Client: The target is a glycoside hydrolase family 95-like protein from an unclassified Caulobacter, possibly just one domain of it: MTEMILQSRNDQIYLLPALPSAWPSGHVTGLRARGAVGVDVSWTRGKLESAVLTAAADGRHHVRYGASAIDLDVKKGQRVRLTARDGVLRRA

The starting design is an 88-residue minibinder: QSFAEDARELRRAMLEGLEKYSDKDLREMLAYFREILSILEENPNAILLVPLPGGKATVIRAKDPGARELFRRAIRAVERELERQARQ

Here is the predicted structure of the unmutated complex.
Amino acid sequence: MTEMILQSRNDQIYLLPALPSAWPSGHVTGLRARGAVGVDVSWTRGKLESAVLTAAADGRHHVRYGASAIDLDVKKGQRVRLTARDGVLRRA
Amino acid sequence: QSFAEDARELRRAMLEGLEKYSDKDLREMLAYFREILSILEENPNAILLVPLPGGKATVIRAKDPGARELFRRAIRAVERELERQARQ
């Protein structure tokens, strides 16, 4: 109980560090961060196209993309779609 | 599932064919791996989505024991290849 709350308050999710130009695009589904979130993600020309986070537990996640960040309060099983426009992360 | 086994496959995927990259590509890869290592060292609860060659990606957690060493080894491998290319 207390352990769950502390874990969820501390998670920081980093989407796509700056990519080498040799790896410009990709699309991956079903990535699992054990005990945290499932991630589906696509990127083109080194930039985030979309990400879908599927919560593994109730919690709060601080999600970063470059200099942009948002906070998400999620319930177990909730899916949250994120996009970026001009480097600004947005919930869709 | 063991991070150690995943780390071996991941290192192979990140570092396969280093000799085929240009100096510019290797320097960009070096900066990329250094940024990841910095995040892992500074943020004990970080969960990173890490793109890989070939349109693939993986998830790395700062809490995975060996995550930092994985990227230290990747950095050293790229540095060694840059040095080999400079000595032509």

Where do they meet?

Consultant: The binder's first strand pairs with the target's backbone at Q12, Y14 and L16, and its two strands cover a hydrophobic patch that includes target L31, V39, V41 and W43. Its second helix lies along the target loop from P17 to W23. All the structures here are computer models, and every outcome is a prediction, not a measurement.

Client: The first trial is G55→I. This glycine, in the binder's second strand, grazes the target around H27.

Consultant: That is expected to hurt badly. I55 finds no steady contact, and hydrogen bonds to target W23 and A18 disappear elsewhere. The backbone may need glycine's flexibility or small size here.

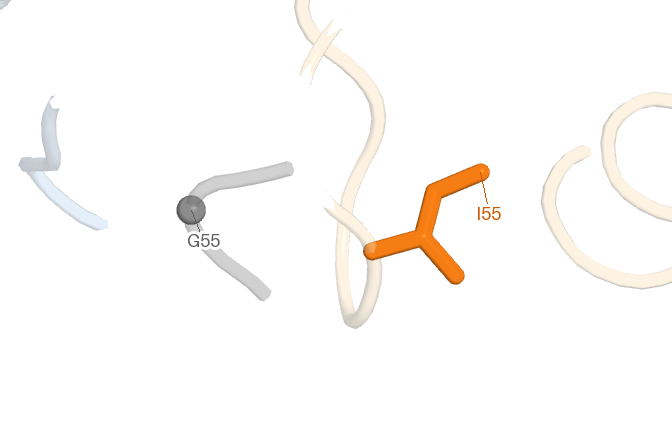
G55→I, with the old binder laid onto the new pose and no target residue near enough to draw; close-ups show old side chains gray, new ones orange and target residues blue. Dashes in these pictures mark polar contacts in a single prediction; a bond that most other predictions lack is treated as absent in the text.

Client: What about E35→N, N45→K and T58→W together? E35 rests on target P17 and hydrogen-bonds to the A18 backbone, N45 brushes N10 to Q12, and T58 skims L31.

Consultant: The combination is expected to hurt. The shorter N35 loses the hydrogen bond, K45 settles against target N10, and W58 has no lasting contact. This trial alone cannot apportion the blame.

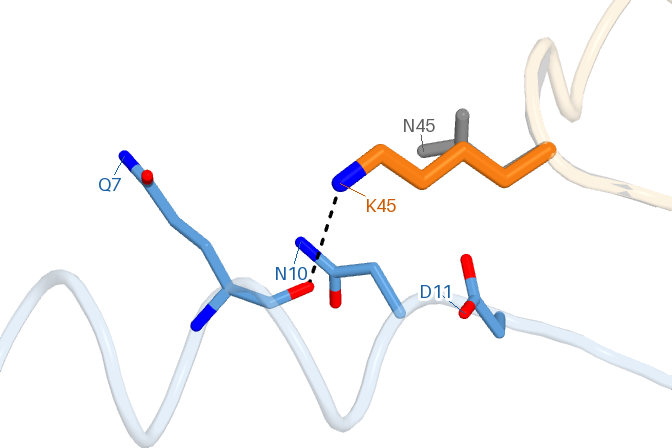
N45→K with target Q7, N10 and D11.

Client: And T58→W alone, giving up that light touch on target L31?

Consultant: It too is expected to hurt. The large ring gains no steady hold on the target, and this replacement could account for the previous loss.

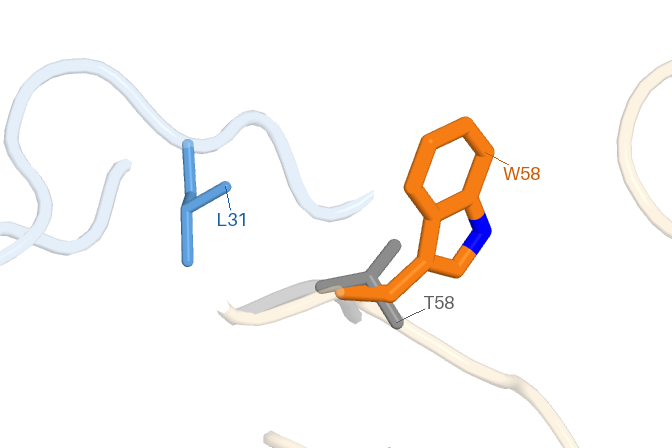
T58→W with target L31.

Client: Next come Y21→L, P53→A and V59→M. Y21 leans on target A22 and hydrogen-bonds to W23, P53 lies against W23, and V59 covers L31 and A33.

Consultant: Together they are expected to hurt severely. The binder adopts a different pose, with none of the new residues in steady contact. Disturbing both ends of the hydrophobic patch may be too much, but no single replacement can be blamed.

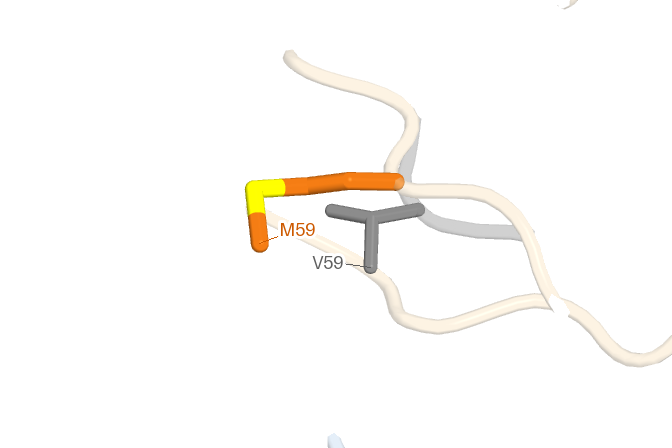
V59→M, with the old binder laid onto the new pose and no target residue close enough to show.

Client: How does L49→K fare? L49 pairs its backbone with target Y14 and L16, and nestles among L15, L16, L31, V39 and V41.

Consultant: It is expected to hurt. The pose changes, and K49 pairs with the backbone of target H27 instead. Burying a charge among hydrophobic side chains is costly, which probably disfavors the original arrangement.

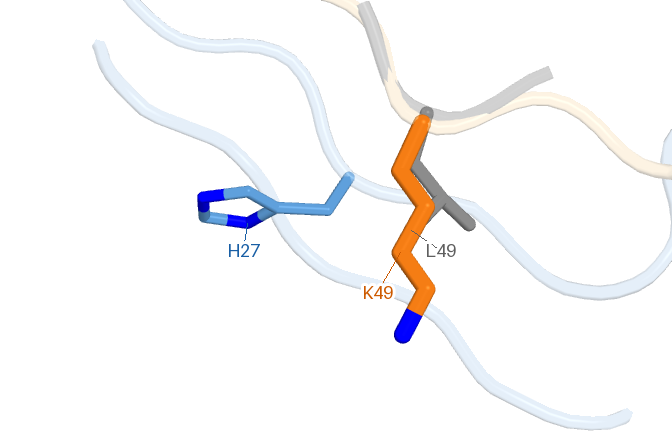
L49→K with target H27, the old binder laid onto the new pose.

Client: What of I39→F, where the binder's second helix presses on target Y14?

Consultant: It is expected to hurt a great deal. F39 still meets Y14, but binder N43 loses its hydrogen bond to that tyrosine, and E35 loses its bond to target A18. The larger ring may crowd its neighbors out of position.

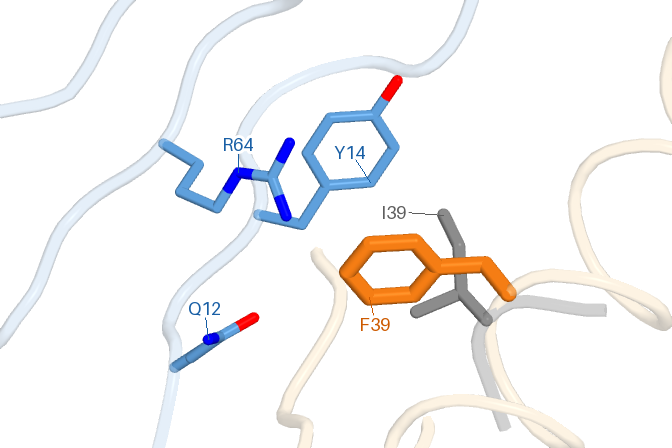
I39→F with target Q12, Y14 and R64.

Client: Now N45→K alone, in the loop that brushes target N10, D11 and Q12?

Consultant: It is expected to make little difference, so N45 stays. The lysine only skims target S8 to Q12, suggesting a tolerant position at the rim.

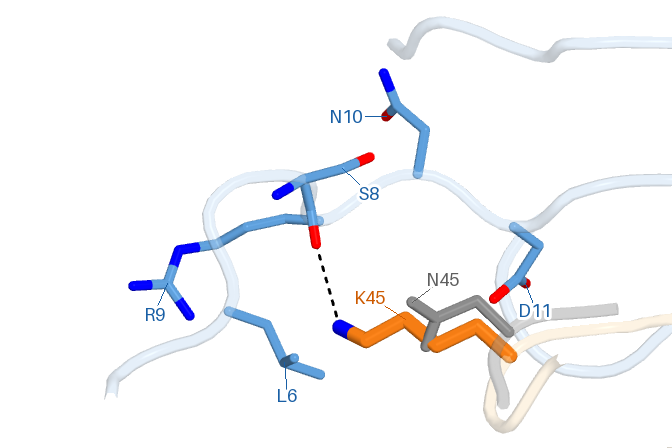
N45→K with target L6, S8, R9, N10 and D11.

Client: Suppose we take L49→M, at the leucine tucked among target L15, L16, L31, V39 and V41.

Consultant: Predicted binding is about the same, and leucine is retained. M49 preserves the backbone pairing and contacts L15, L31 and V39. Unlike lysine, methionine is hydrophobic and uncharged, which is probably why it is tolerated.

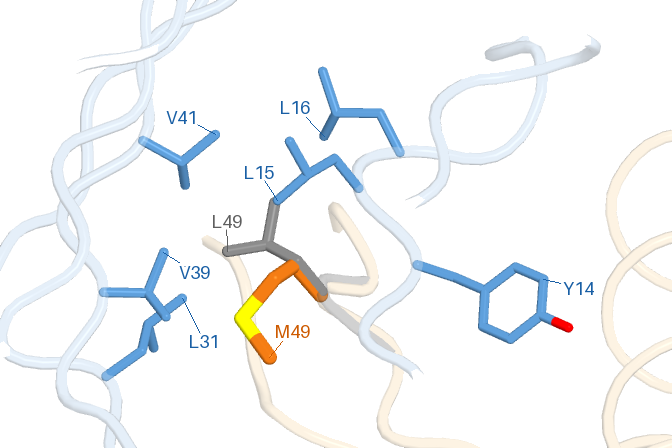
L49→M with target Y14, L15, L16, L31, V39 and V41.

Client: What about R61→D? That arginine, in the second strand, hydrogen-bonds to the backbone of target R34.

Consultant: It is expected to help greatly, and joins the working design. D61 forms a salt bridge with R34, so attraction likely replaces repulsion between two positive side chains. Binder N45 also gains a backbone hydrogen bond to R34, while the second helix trades some contacts along the target loop.

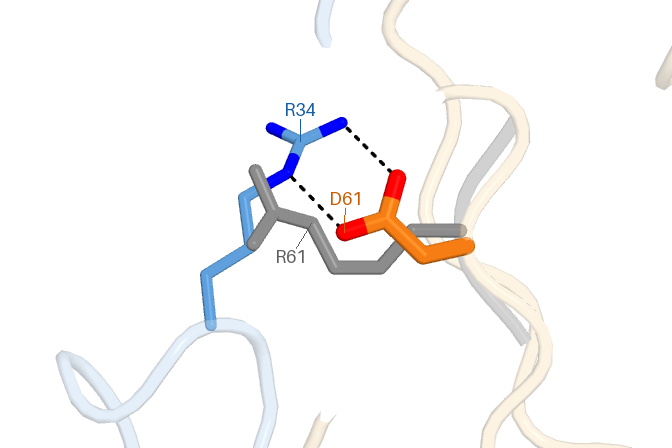
R61→D with target R34.

Client: On that working design, what does P51→F do? The proline sits against target L16, L19, W23 and W43.

Consultant: It is expected to hurt heavily. F51 reaches V41 and keeps L19 and W43, but leaves L16 and W23, while binder I36 and I39 slip off target P17. The hollow seems to suit proline's compact ring better.

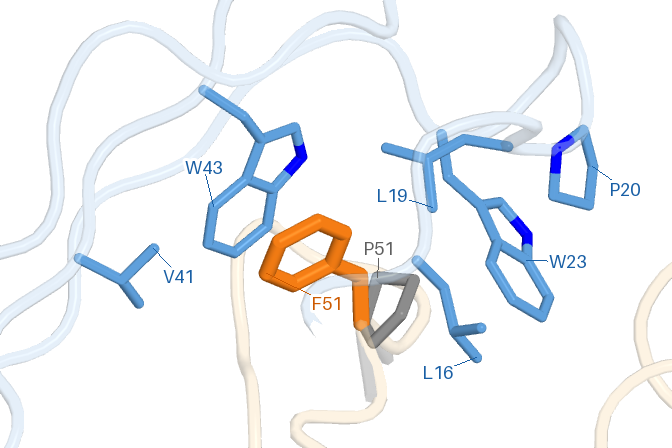
P51→F with target L16, L19, P20, W23, V41 and W43.

Client: Then R11→S, L52→D and A57→V? R11 has no steady target contact, L52 grazes W23, and A57 rests on V28 and W43.

Consultant: This set is expected to hurt considerably. S11 stays clear of the target, D52 still only grazes W23, and V57 adds L31, but binder Y21 loses its hydrogen bond to W23. Either the new charge or the extra bulk could be responsible.

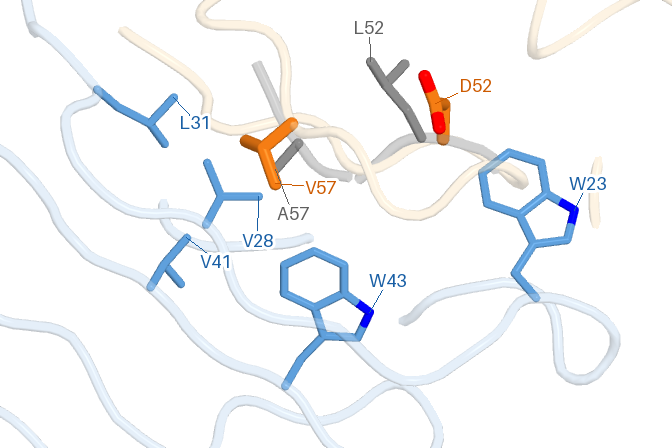
A57→V and L52→D with target W23, V28, L31, V41 and W43.

Client: How about P51→T, again at the proline lodged against target L16, L19, W23 and W43?

Consultant: That is expected to hurt sharply. T51 hydrogen-bonds to W23 and keeps most of the packing, yet binder Y21 loses its own bond to W23, and G55 its backbone pairing with target H27. Since phenylalanine also fares poorly, proline's shape and rigidity probably both matter.

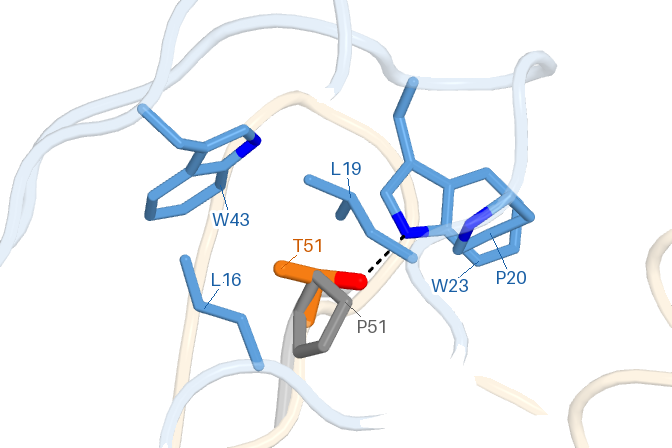
P51→T with target L16, L19, P20, W23 and W43.

Client: What happens with T58→V, at the threonine that skims target L31?

Consultant: It is expected to hurt substantially. Valine skims L31 just as threonine does, while contacts shift along the target's P17 loop. The shapes are nearly identical, so the missing hydroxyl may matter, though the contacts don't show how.

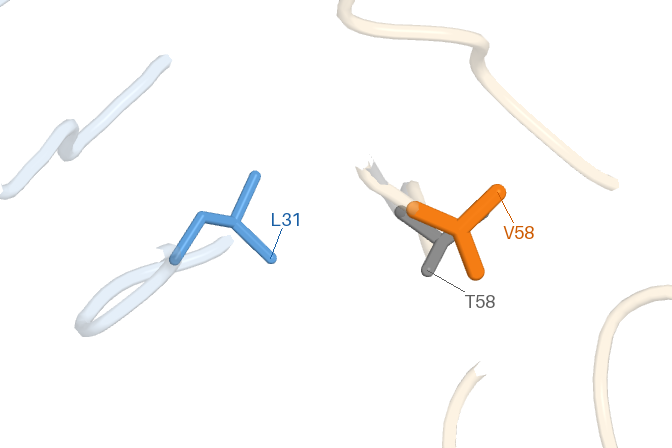
T58→V with target L31.

Client: And P53→V, where a binder loop lies against target W23?

Consultant: This is expected to hurt badly. V53 still touches W23, but binder Y21 and M29 lose their hydrogen bond and packing with it, respectively. Proline may hold the loop in a shape that lets them all gather around the tryptophan.

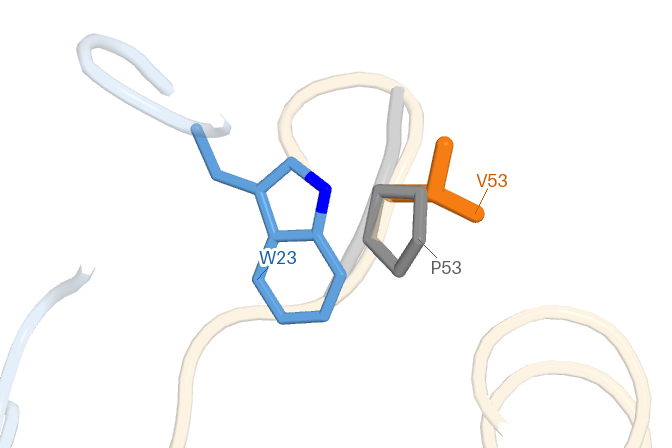
P53→V with target W23.

Client: What about L49→I? In the working design, L49 pairs with the backbone of target Y14 and L16 and contacts L31 and V39.

Consultant: It is expected to help, and is carried forward. I49 keeps the pairing and V39, exchanging L31 for L15 and V41, while binder V59 regains target A33. Isoleucine is hydrophobic like leucine and methionine, but branches next to the backbone, which favors strands and may fit this patch better.

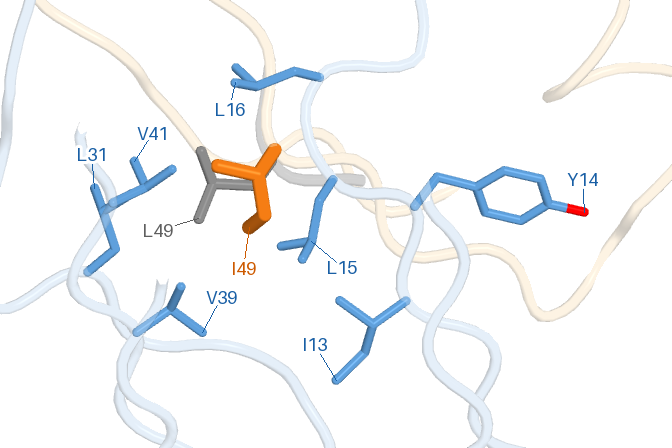
L49→I with target I13, Y14, L15, L16, L31, V39 and V41.

Client: How does A46→Y do? The alanine lies on target Y14.

Consultant: It is expected to hurt. Y46 still contacts Y14 and adds hydrogen bonds to target Q12 and R64, but binder N43 loses its bond to Y14, and P51 leaves target W23. The new bonds apparently don't repay the disturbance.

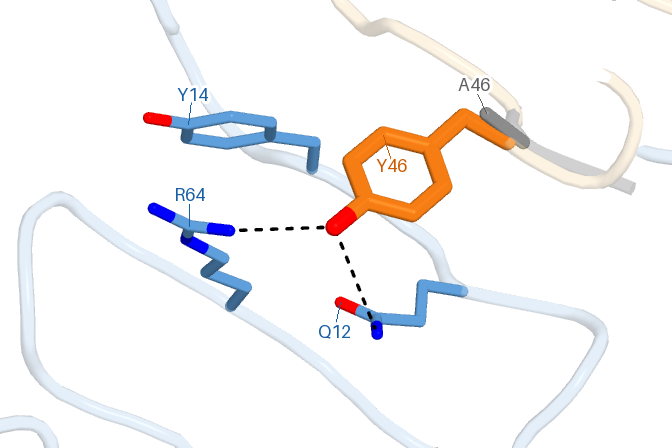
A46→Y with target Q12, Y14 and R64.

Client: What of T58→I, at that same glancing contact with target L31?

Consultant: It is expected to hurt a lot. I58 has no steady contact, and binder I39 and I47 lose their packing on target P17 and I13. Tryptophan, valine and isoleucine all lack threonine's hydroxyl, hinting at a role within the binder itself.

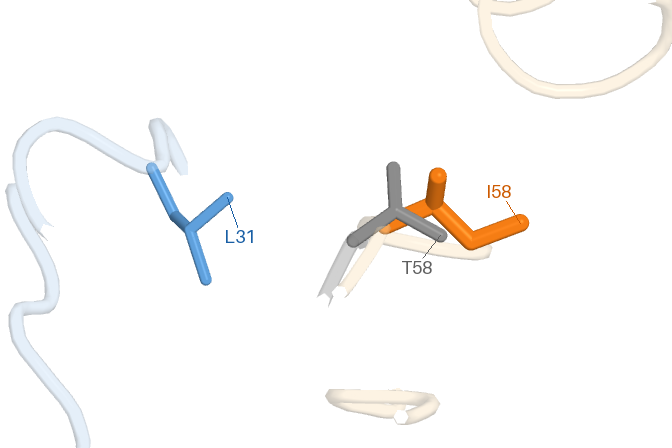
T58→I with target L31.

Client: And R68→K, in the third helix, where the arginine makes no lasting target contact?

Consultant: No real change is expected, so R68 remains. Lysine keeps the positive charge and likewise stays off the target.

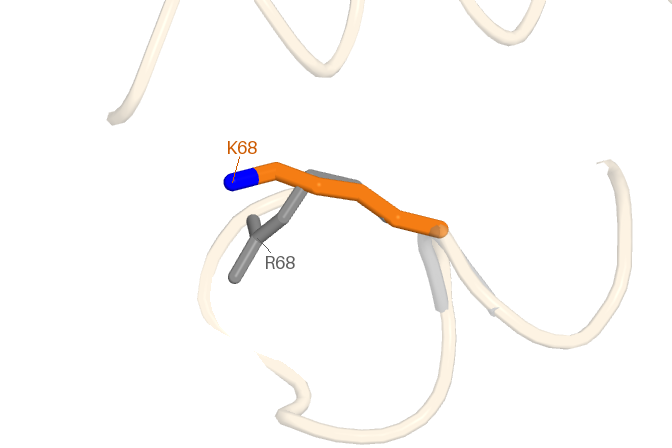
R68→K, with no target residue near enough to draw.

Client: What about L10→I, M14→Y and G54→N? The first two are in the binder's first helix, the other is in a loop, and none steadily touches the target.

Consultant: Together they are expected to help, and all enter the working design. The binder's new Y14 packs against target W23, while I10 and N54 make no steady contact. The aromatic contact is a plausible cause, but no trial isolates it.

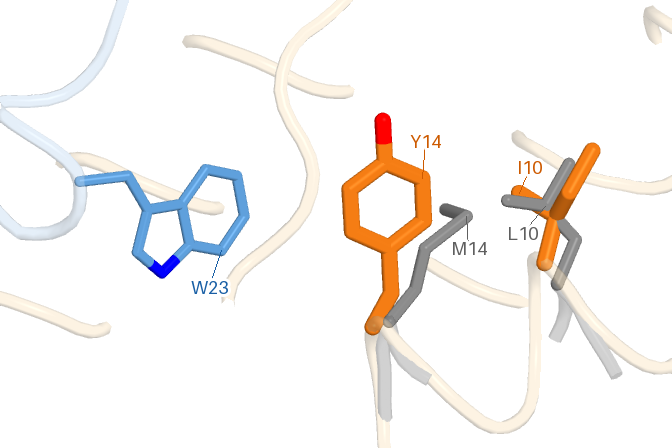
M14→Y and L10→I with target W23.

Client: Which design comes out best overall?

Consultant: The one carrying R61→D, L49→I, L10→I, M14→Y and G54→N. It is predicted to bind far better than the start, with a confidently modelled interface: QSFAEDAREIRRAYLEGLEKYSDKDLREMLAYFREILSILEENPNAILIVPLPNGKATVIDAKDPGARELFRRAIRAVERELERQARQ

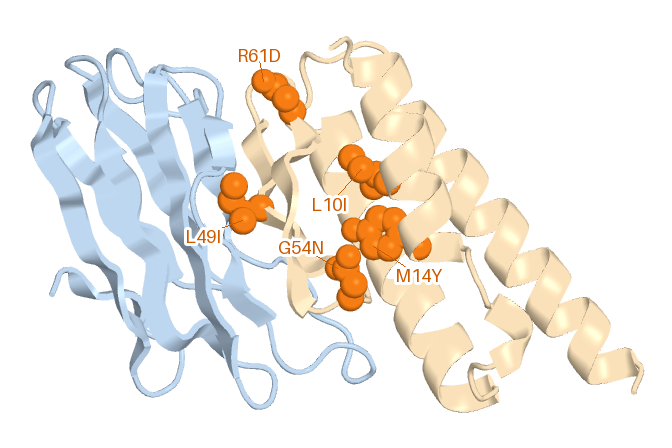
The whole final complex, with the target pale blue, the binder pale orange and side chains that differ from the start as orange spheres.

Client: So what does this target want from a binder?

Consultant: The predictions favor a strand, through binder positions 47 and 49, that pairs with target Q12, Y14 and L16. Position 49 needs a hydrophobic side chain, with isoleucine the best of those tried, and position 61 does well with an acidic one facing target R34. Around target W23, they favor prolines at 51 and 53, the hydrogen bond from binder Y21, and possibly an aromatic ring at 14. Keep G55 and T58 too, modest as their side chains are.

They disfavor lysine at 49, arginine at 61, hydrophobic substitutes at 58, and aromatic bulk at 39 or 46, where binder N43 loses its bond to target Y14. A new contact seems worth having only when the surrounding interface survives it.